Antibody replacements at the surface of a DUF5640 domain

The starting design was an antibody Fv lying across the strands and adjoining loops of a DUF5640 domain-containing protein from unclassified Oribacterium, with the heavy chain making most of the contact. All structures and binding effects here were computed, not measured.

Target: MEDLEGLWSIDEITSYRFKKNGTGALVLPEHSYSFTYTLEEDILEMDFEKEKLRDSTFKVSVVDGVMNLQCLDEFFENEFVLEKSED

Starting Fv: VH: EVQLQQSGPELVKPGASVKISCKASGYTLLFQVINWVKQSHGKNLEWIGLILPLVDFTRYNQKFKGKATLTVDKSSRTAYMELLSLTSEDSAVYYCARPFLLGRNTQVWGAGTTVTVSS VL: DIQMTQTTSSLSASLGDRVTISCRASQDIGRKVHWYQQKPDGTVNLLIFYASRLTSGVPSRFSGSGSGTDYSLTISNLEQEDIATYFCQQFNKYHLTFGGGTKLEIK

Predicted complex (target, then binder):
């Protein structure tokens, strides 16, 4: 669960890269946005360099190359499913 | 389950502007893009642009630059498209859609918003 | 921009038939193509994603195939509910483009 390292696809054009050193990038065609993150147990907090996002705290789980992110900053039940990209 | 609810039909005069809404049910922070599509004459589909609300990333079809503006109000979970300087060629059905999530989602188009520009 | 061409604009077939709808891309799109069904009331459903993968809840009589520039949607055992217009859409580039559509009618 704590090992988020890799490139994770959320749709056909959008991916999120996590590196072990607490940095990562939102990857889009021909563009990317750097972020930093912390992970304490299963609580992920992401902070983008270009623009601060106050609501980027998630409960995360990783099973068999699938990442689930449940948004914790909203009263709504938001869940995102990402798949680990090969390579 | 995420659903996209679009605003109702619009009848407008040439030269005016219109703002179409697309509300995401049960979803307030958008980690994936929302696309907008124009359908003319009940058949021809054209991509207008996309917005990723997380970082306010937008891309537009060159044809629609200056015509369409995409925004999102995260607190109301609503995406908007504003069309400016309307002409009869802007009469169409406009859809919002989210992209397919690999293996696990229902890719959802809204029901469409009919815009009719008449004098 | 990548052009998507559906040369057949309308198709008439009988219940129970097997029909195939073709779509050609102006360049190799690496199977990054979706097929949509638009019902007469305007409702749009994703049938096939990534060239050949069946969307959950879609009947197995729908299938997709192809590679490179040439792709097809096949409907076996045609049913009345299949009256619709079918579109291909590429997502090899974010500037999404659609085929012109193929209207399916039951005779």
């Amino acid at each position: 669960m704590e090992d988020l390292e890799g490139l994770w696809s959320i749709d056909e054009i959008t991916s999120y890269r996590f590196k072990k050193n607490g940095t990562g990038a939102l990857v889009l065609p021909e563009h990317s946005y750097s972020f930093t993150y912390t992970l304490e147990e299963d609580i992920l907090e992401m902070d983008f360099e270009k623009e601060k996002l106050r609501d980027s705290t998630f409960k995360v789980s990783v099973v068999d190359g699938v990442m689930n992110l449940q948004c914790l900053d909203e009263f709504f039940e938001n869940e995102f499913v990402l798949e680990k990209s090969e390579d | 389950e995420v659903q996209l609810q679009q605003s109702g039909p619009e009848l407008v005069k040439p030269g005016a502007s219109v703002k179409i809404s697309c509300k995401a049910s049960g979803y307030t922070l958008l980690f994936q893009v929302i696309n907008w599509v124009k359908q003319s004459h009940g058949k021809n589909l054209e991509w207008i642009g996309l917005i990723l609300p997380l970082v306010d990333f937008t891309r537009y079809n060159q044809k629609f630059k200056g015509k369409a503006t995409l925004t999102v109000d995260k607190s109301s979970r609503t995406a908007y498209m504003e069309l400016l300087s309307l002409t009869s060629e802007d009469s169409a059905v406009y859809y919002c859609a989210r992209p397919f999530l690999l293996g696990r989602n229902t890719q959802v188009w809204g029901a469409g918003t009919t815009v009719t520009v008449s004098s | 921009d990548i052009q998507m061409t559906q040369t057949t604009s309308s198709l008439s077939a009988s219940l129970g038939d097997r029909v195939t709808i073709s779509c050609r891309a102006s360049q190799d799109i690496g199977r990054k193509v979706h097929w949509y069904q638009q019902k007469p009331d305007g409702t749009v459903n994703l049938l096939i994603f990534y060239a050949s993968r069946l969307t959950s809840g879609v009947p197995s009589r729908f299938s997709g195939s192809g590679s490179g520039t040439d792709y097809s949607l096949t409907i076996s055992n045609l049913e009345q509910e299949d009256i619709a217009t079918y579109f291909c859409q590429q997502f090899n580039k974010y500037h999404l483009t659609f085929g012109g559509g193929t209207k399916l009618e039951i005779k």

Binder residues carry H: for the heavy chain or L: for the light chain, and target residues have no prefix. Numbering runs sequentially along each chain, without an antibody scheme.

In CDR-H1, H:F31 sat among the aromatic residues Y16, F58 and F80. CDR-H2 covered a largely hydrophobic patch around L26 and L28, while CDR-H3 reached from I10 and D11 to V81 and E83. From the light chain, L:H34 hydrogen-bonded to E12. This design was the first baseline.

Round 1 combined F to V at position H:31, V to Y at H:33 and L to M at H:54, and predicted affinity was about the same. The valine kept F80 and touched I10 but lost Y16 and F58. The tyrosine added D11 and a hydrogen bond to E12, and the methionine exchanged L53 for L26. Gains and losses may have cancelled, and none of the replacements was kept.

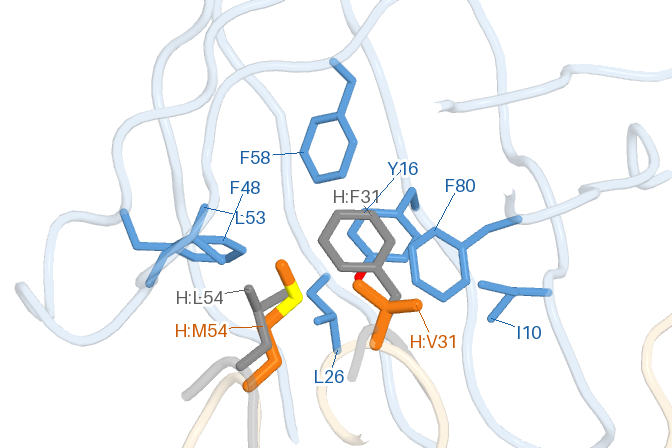
F to V at H:31 and L to M at H:54 near Y16, F48 and F80, with old side chains gray, new ones orange and target residues blue. Each close-up shows one of several predicted models, with close polar atoms joined by dashes; only those that persist from model to model count as bonds in the text.

In round 2, L to D at position H:50, L to A at H:52 and L to F at H:101 lowered predicted affinity. The aspartate lost I13, and the alanine only grazed L28 where leucine had covered L26 and L28. The phenylalanine added D11, probably too little to repay the lost hydrophobic packing.

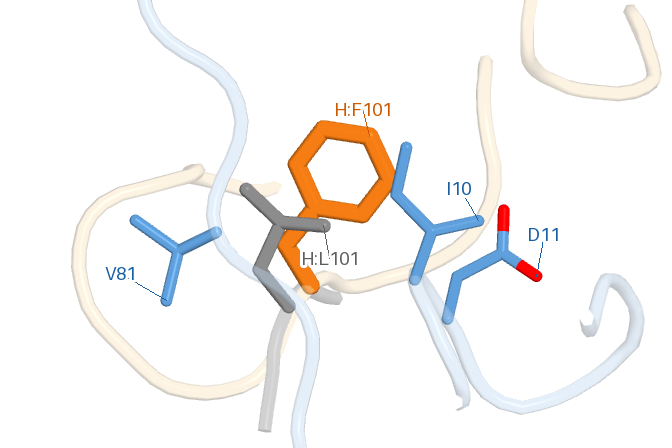
L to F at H:101 beside I10, D11 and V81.

Round 3 tried L to E at position H:52 alone, and predicted affinity was lower. Glutamate reached L26 and L28 just as leucine had, so the likely cost was holding a charge against two nonpolar side chains. The hydrogen bond from H:T28 to N78 also disappeared.

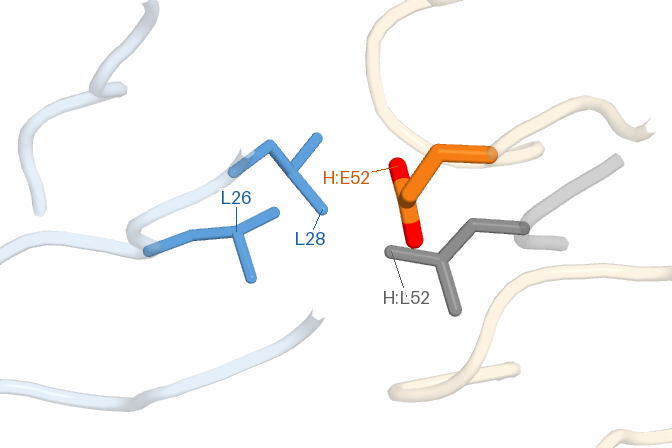
L to E at H:52 beside L26 and L28.

With F to Y at position H:31 in round 4, predicted affinity hardly moved. The ring stayed against F58 and F80, giving up its contacts with Y16 for a hydrogen bond to S56. Either aromatic residue seemed acceptable, and the baseline stood.

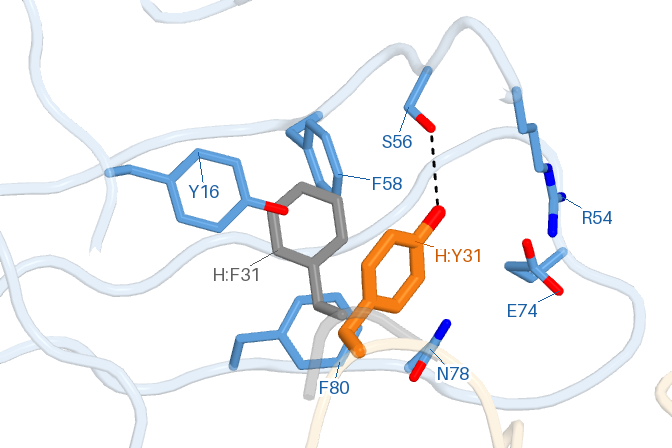
F to Y at H:31 among Y16, S56, F58 and F80.

Round 5 brought G to H at position H:26, V to W at H:55 and H to N at L:34, giving lower predicted affinity. Tryptophan added F48 and K50 to the valine's contacts, but the shorter asparagine lost the hydrogen bond to E12, and CDR-H1 lost its bonds to Y16 and N78. Those polar losses may have outweighed the extra packing.

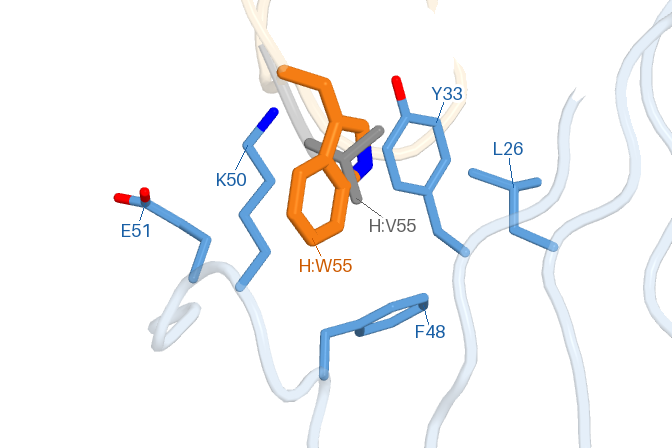
V to W at H:55 near L26, Y33, F48 and K50.

Round 6 made L to I at position H:50, F to R at H:57, R to F at H:59 and R to L at H:104. Predicted affinity fell. Isoleucine kept I13, and the new phenylalanine spread over I13, L28, P29 and H31. However, arginine replaced a ring against L28 and H31, and H:L104 no longer reached V66. Either could have been costly.

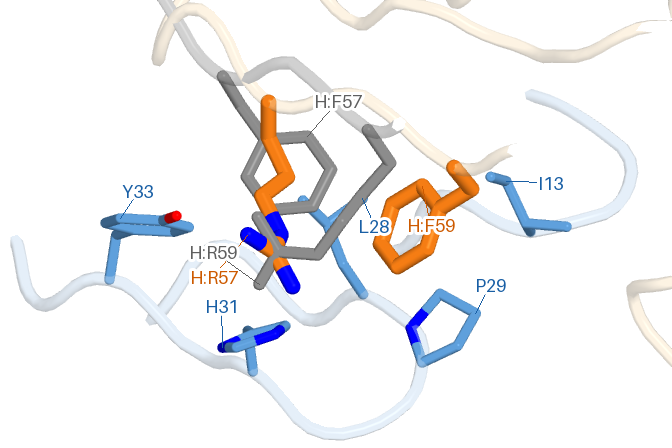
F to R at H:57 and R to F at H:59 near I13, L28, P29 and H31.

In round 7, G to L at position H:26, Y to E at H:27 and R to N at H:104 came out lower in predicted affinity. The first two gained packing around F76, yet their loop lost its hydrogen bonds to Y16 and N78, and the asparagine left V66 and V81 behind. A disturbed CDR-H1 and a shorter reach at H:104 were both plausible causes.

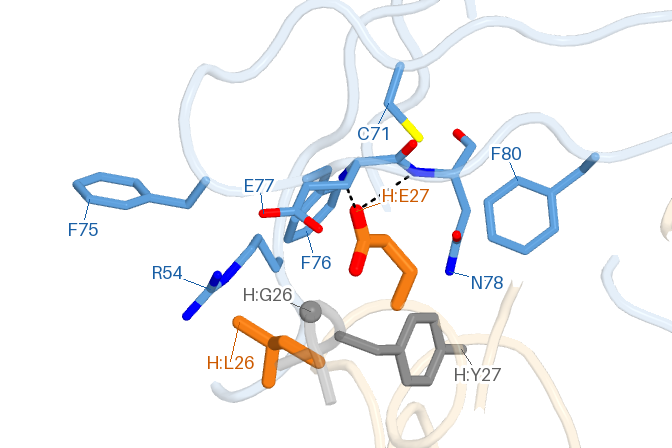
G to L at H:26 and Y to E at H:27 near F76, N78 and F80, with the old binder laid onto the new pose.

Round 8, L to N at position H:101, left predicted affinity essentially unchanged. The side chain moved from I10 to V81 and hydrogen-bonded to its backbone, apparently an even trade. The starting design remained the baseline.

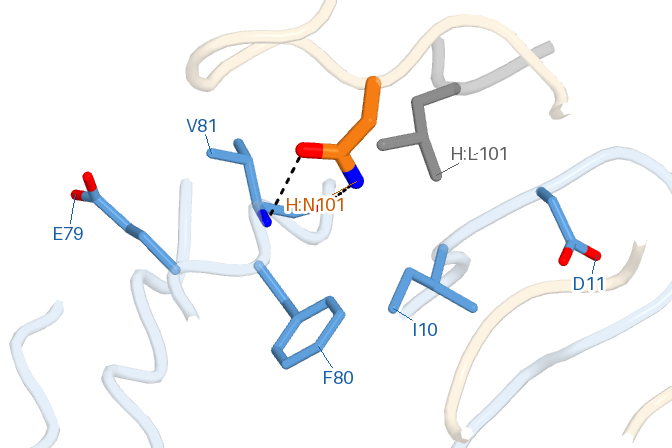
L to N at H:101 near I10, F80 and V81.

Round 9 joined T to A at position H:28, F to Y at H:57 and G to A at H:103, and predicted affinity was higher. Tyrosine kept a ring on L28 and exchanged H31 for P29, whose backbone it hydrogen-bonded. H:A103 set a methyl group against V81, where glycine had made no lasting contact. H:A28 lost E74 and the threonine's hydrogen bond but rested on N78. A close approach of like charges, H:D56 and E51, also vanished. Any of these could have helped, and the three replacements entered the baseline together.

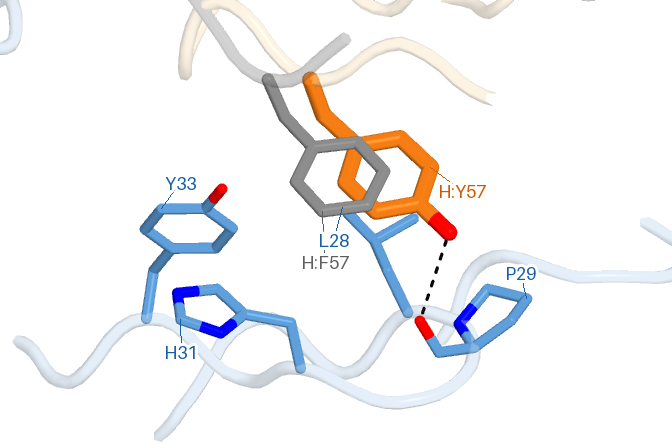
F to Y at H:57 beside L28, P29 and H31.

After F to I at position H:100 in round 10, predicted affinity was level with the new baseline. Both side chains only brushed I10, D11 and E12. L:Y50 gained contact with E12 and L:R53 formed a salt bridge with E83, without evident benefit, and the replacement was set aside.

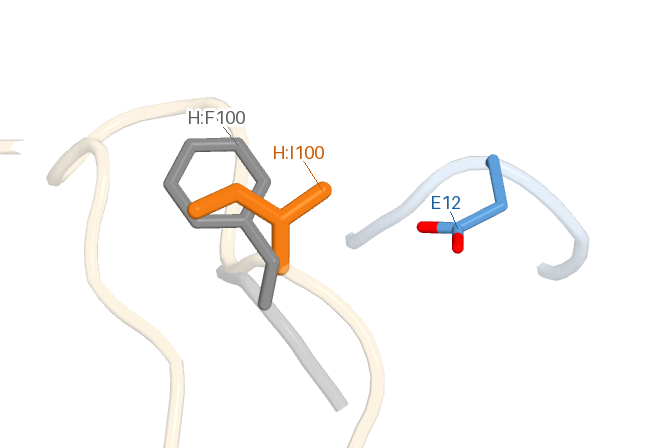
F to I at H:100 beside E12.

Round 11 combined F to Y at position H:31, Q to H at H:32, F to I at H:100 and K to E at L:93. Predicted affinity was much higher. H:Y31 held F58 and F80 while letting go of C71 and N78, and H:H32 traded the glutamine's packing on I10 for a hydrogen bond to the backbone of E79. H:A103 reached L82, and the light-chain contacts of round 10 returned. Position L:93 stayed clear of the target. Because the replacements at H:31 and H:100 had been neutral alone, the histidine was a tempting explanation, but an indirect effect of L:E93 or cooperation among the four was also possible. All four were carried forward.

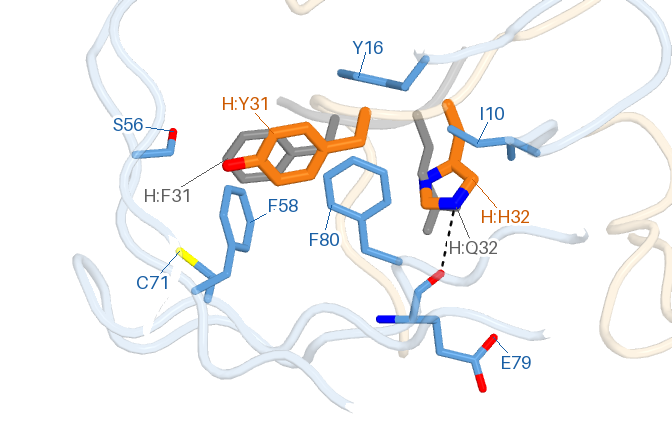
F to Y at H:31 and Q to H at H:32 near I10, F58, E79 and F80.

Round 12 reversed a charge, R to E at position H:104, and predicted affinity rose. Glutamate kept the packing on V81 but gave up the arginine's salt bridge with E79, while H:A28 regained N78. These contacts did not readily explain the gain. The design became the baseline.

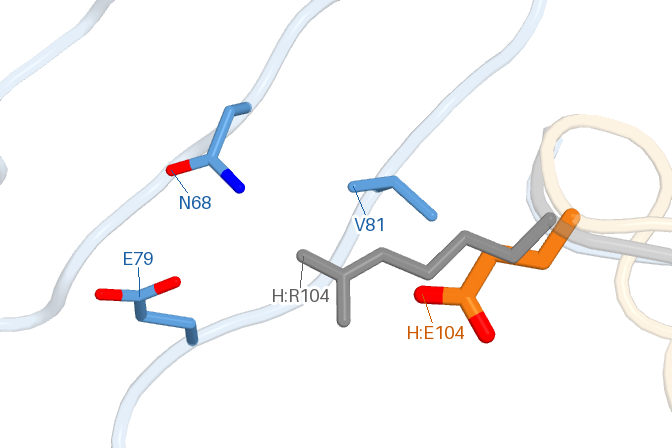
R to E at H:104 near N68, E79 and V81.

In round 13, G to R at position H:26, H to R at L:34 and Y to R at L:50 gave much lower predicted affinity. Both light-chain arginines formed salt bridges with E12, displacing the rings that had packed against it. H:R26 lost the glycine's backbone hydrogen bond to E77, and the framework residue H:R77 lost its salt bridge to that same glutamate. Crowded positive charges around E12, or the loss of a flexible glycine, may have been responsible.

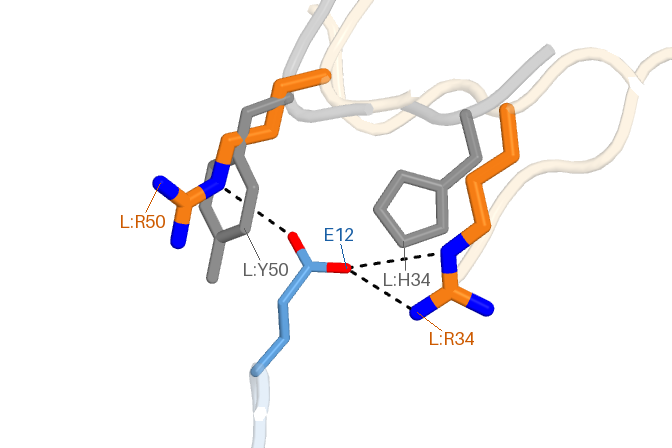
H to R at L:34 and Y to R at L:50 beside E12.

Round 14 tested Y to W at position H:27, which lowered predicted affinity. Neither ring did more than skim E77, but the salt bridge from H:R77 to E77 was lost. The bulkier indole may have shifted its surroundings.

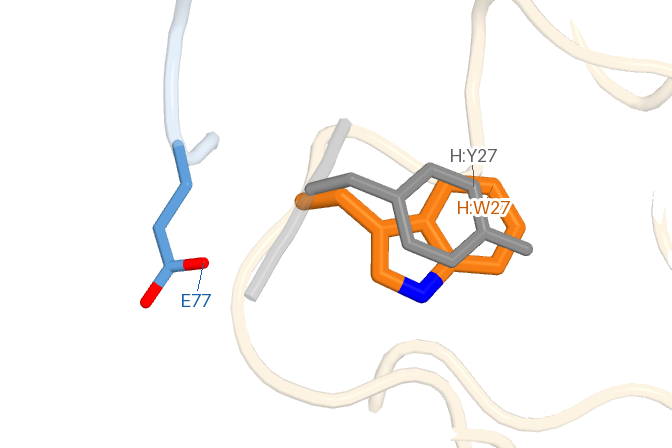
Y to W at H:27 beside E77.

For L to E at position H:101 in round 15, predicted affinity stayed about the same. Glutamate lay against V81, whereas leucine had only grazed I10. As in round 8, the position seemed tolerant of polar side chains, and the baseline was retained.

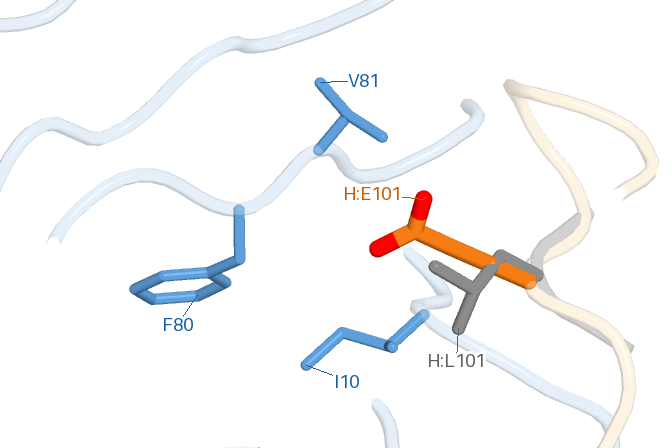
L to E at H:101 near I10, F80 and V81.

Round 16 introduced A to W at position H:103, and predicted affinity dropped. Tryptophan kept V66 and V81 but lost E83, as did H:L102 and L:R53, and H:E104 came away from V81. The large ring probably kept its neighbors from settling onto the strand.

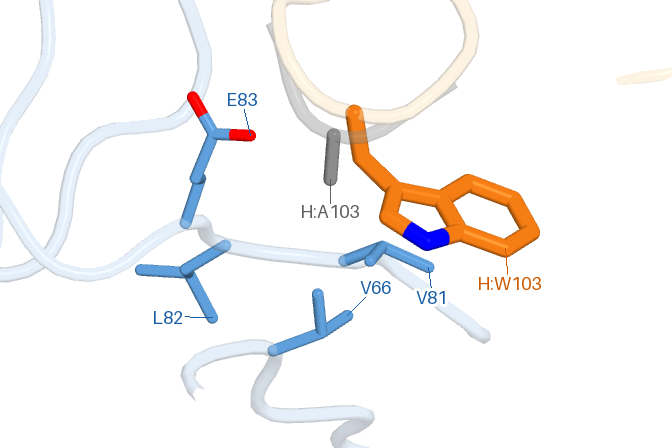
A to W at H:103 near V66, V81, L82 and E83.

The best design was the one from round 12, carrying the replacements of rounds 9, 11 and 12. Its predicted affinity was much higher than that of the start, and its interface was modelled with confidence.

Final Fv: VH: EVQLQQSGPELVKPGASVKISCKASGYALLYHVINWVKQSHGKNLEWIGLILPLVDYTRYNQKFKGKATLTVDKSSRTAYMELLSLTSEDSAVYYCARPILLAENTQVWGAGTTVTVSS VL: DIQMTQTTSSLSASLGDRVTISCRASQDIGRKVHWYQQKPDGTVNLLIFYASRLTSGVPSRFSGSGSGTDYSLTISNLEQEDIATYFCQQFNEYHLTFGGGTKLEIK

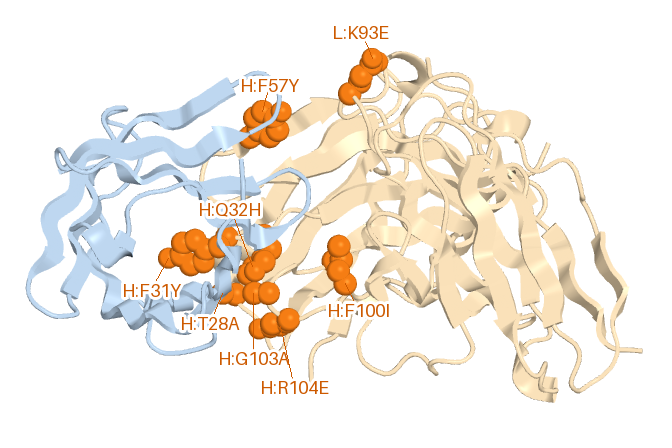
The whole final complex, with the target pale blue, the binder pale orange and side chains that differ from the start as orange spheres.

Taken together, the predictions favored nonpolar cover on the target's strands, bordered by hydrogen bonds to its backbone. That meant an aromatic ring at H:31 against F58 and F80, with histidine beside it at H:32, and aliphatic side chains at H:50, H:52 and H:55 over I13, L28 and L26. Tyrosine at H:57 supplied both packing and a bond to P29, and a small alanine at H:103 fitted against V66, V81 and E83. At the edges, the best model kept L:H34 and L:Y50 around E12, L:R53 paired with E83, and H:G26 and H:R77 bonded to E77. Glutamate was preferred to arginine at H:104, while H:100 and H:101 were permissive. Several of these preferences rested on grouped replacements or on contacts alone.

The predictions disfavored a negative charge at H:52 and tryptophan at H:27 or H:103. Every design that replaced H:G26 also had lower predicted affinity, though that change was never made alone. Acidic as this target is, added arginines and salt bridges were no dependable route to higher predicted affinity.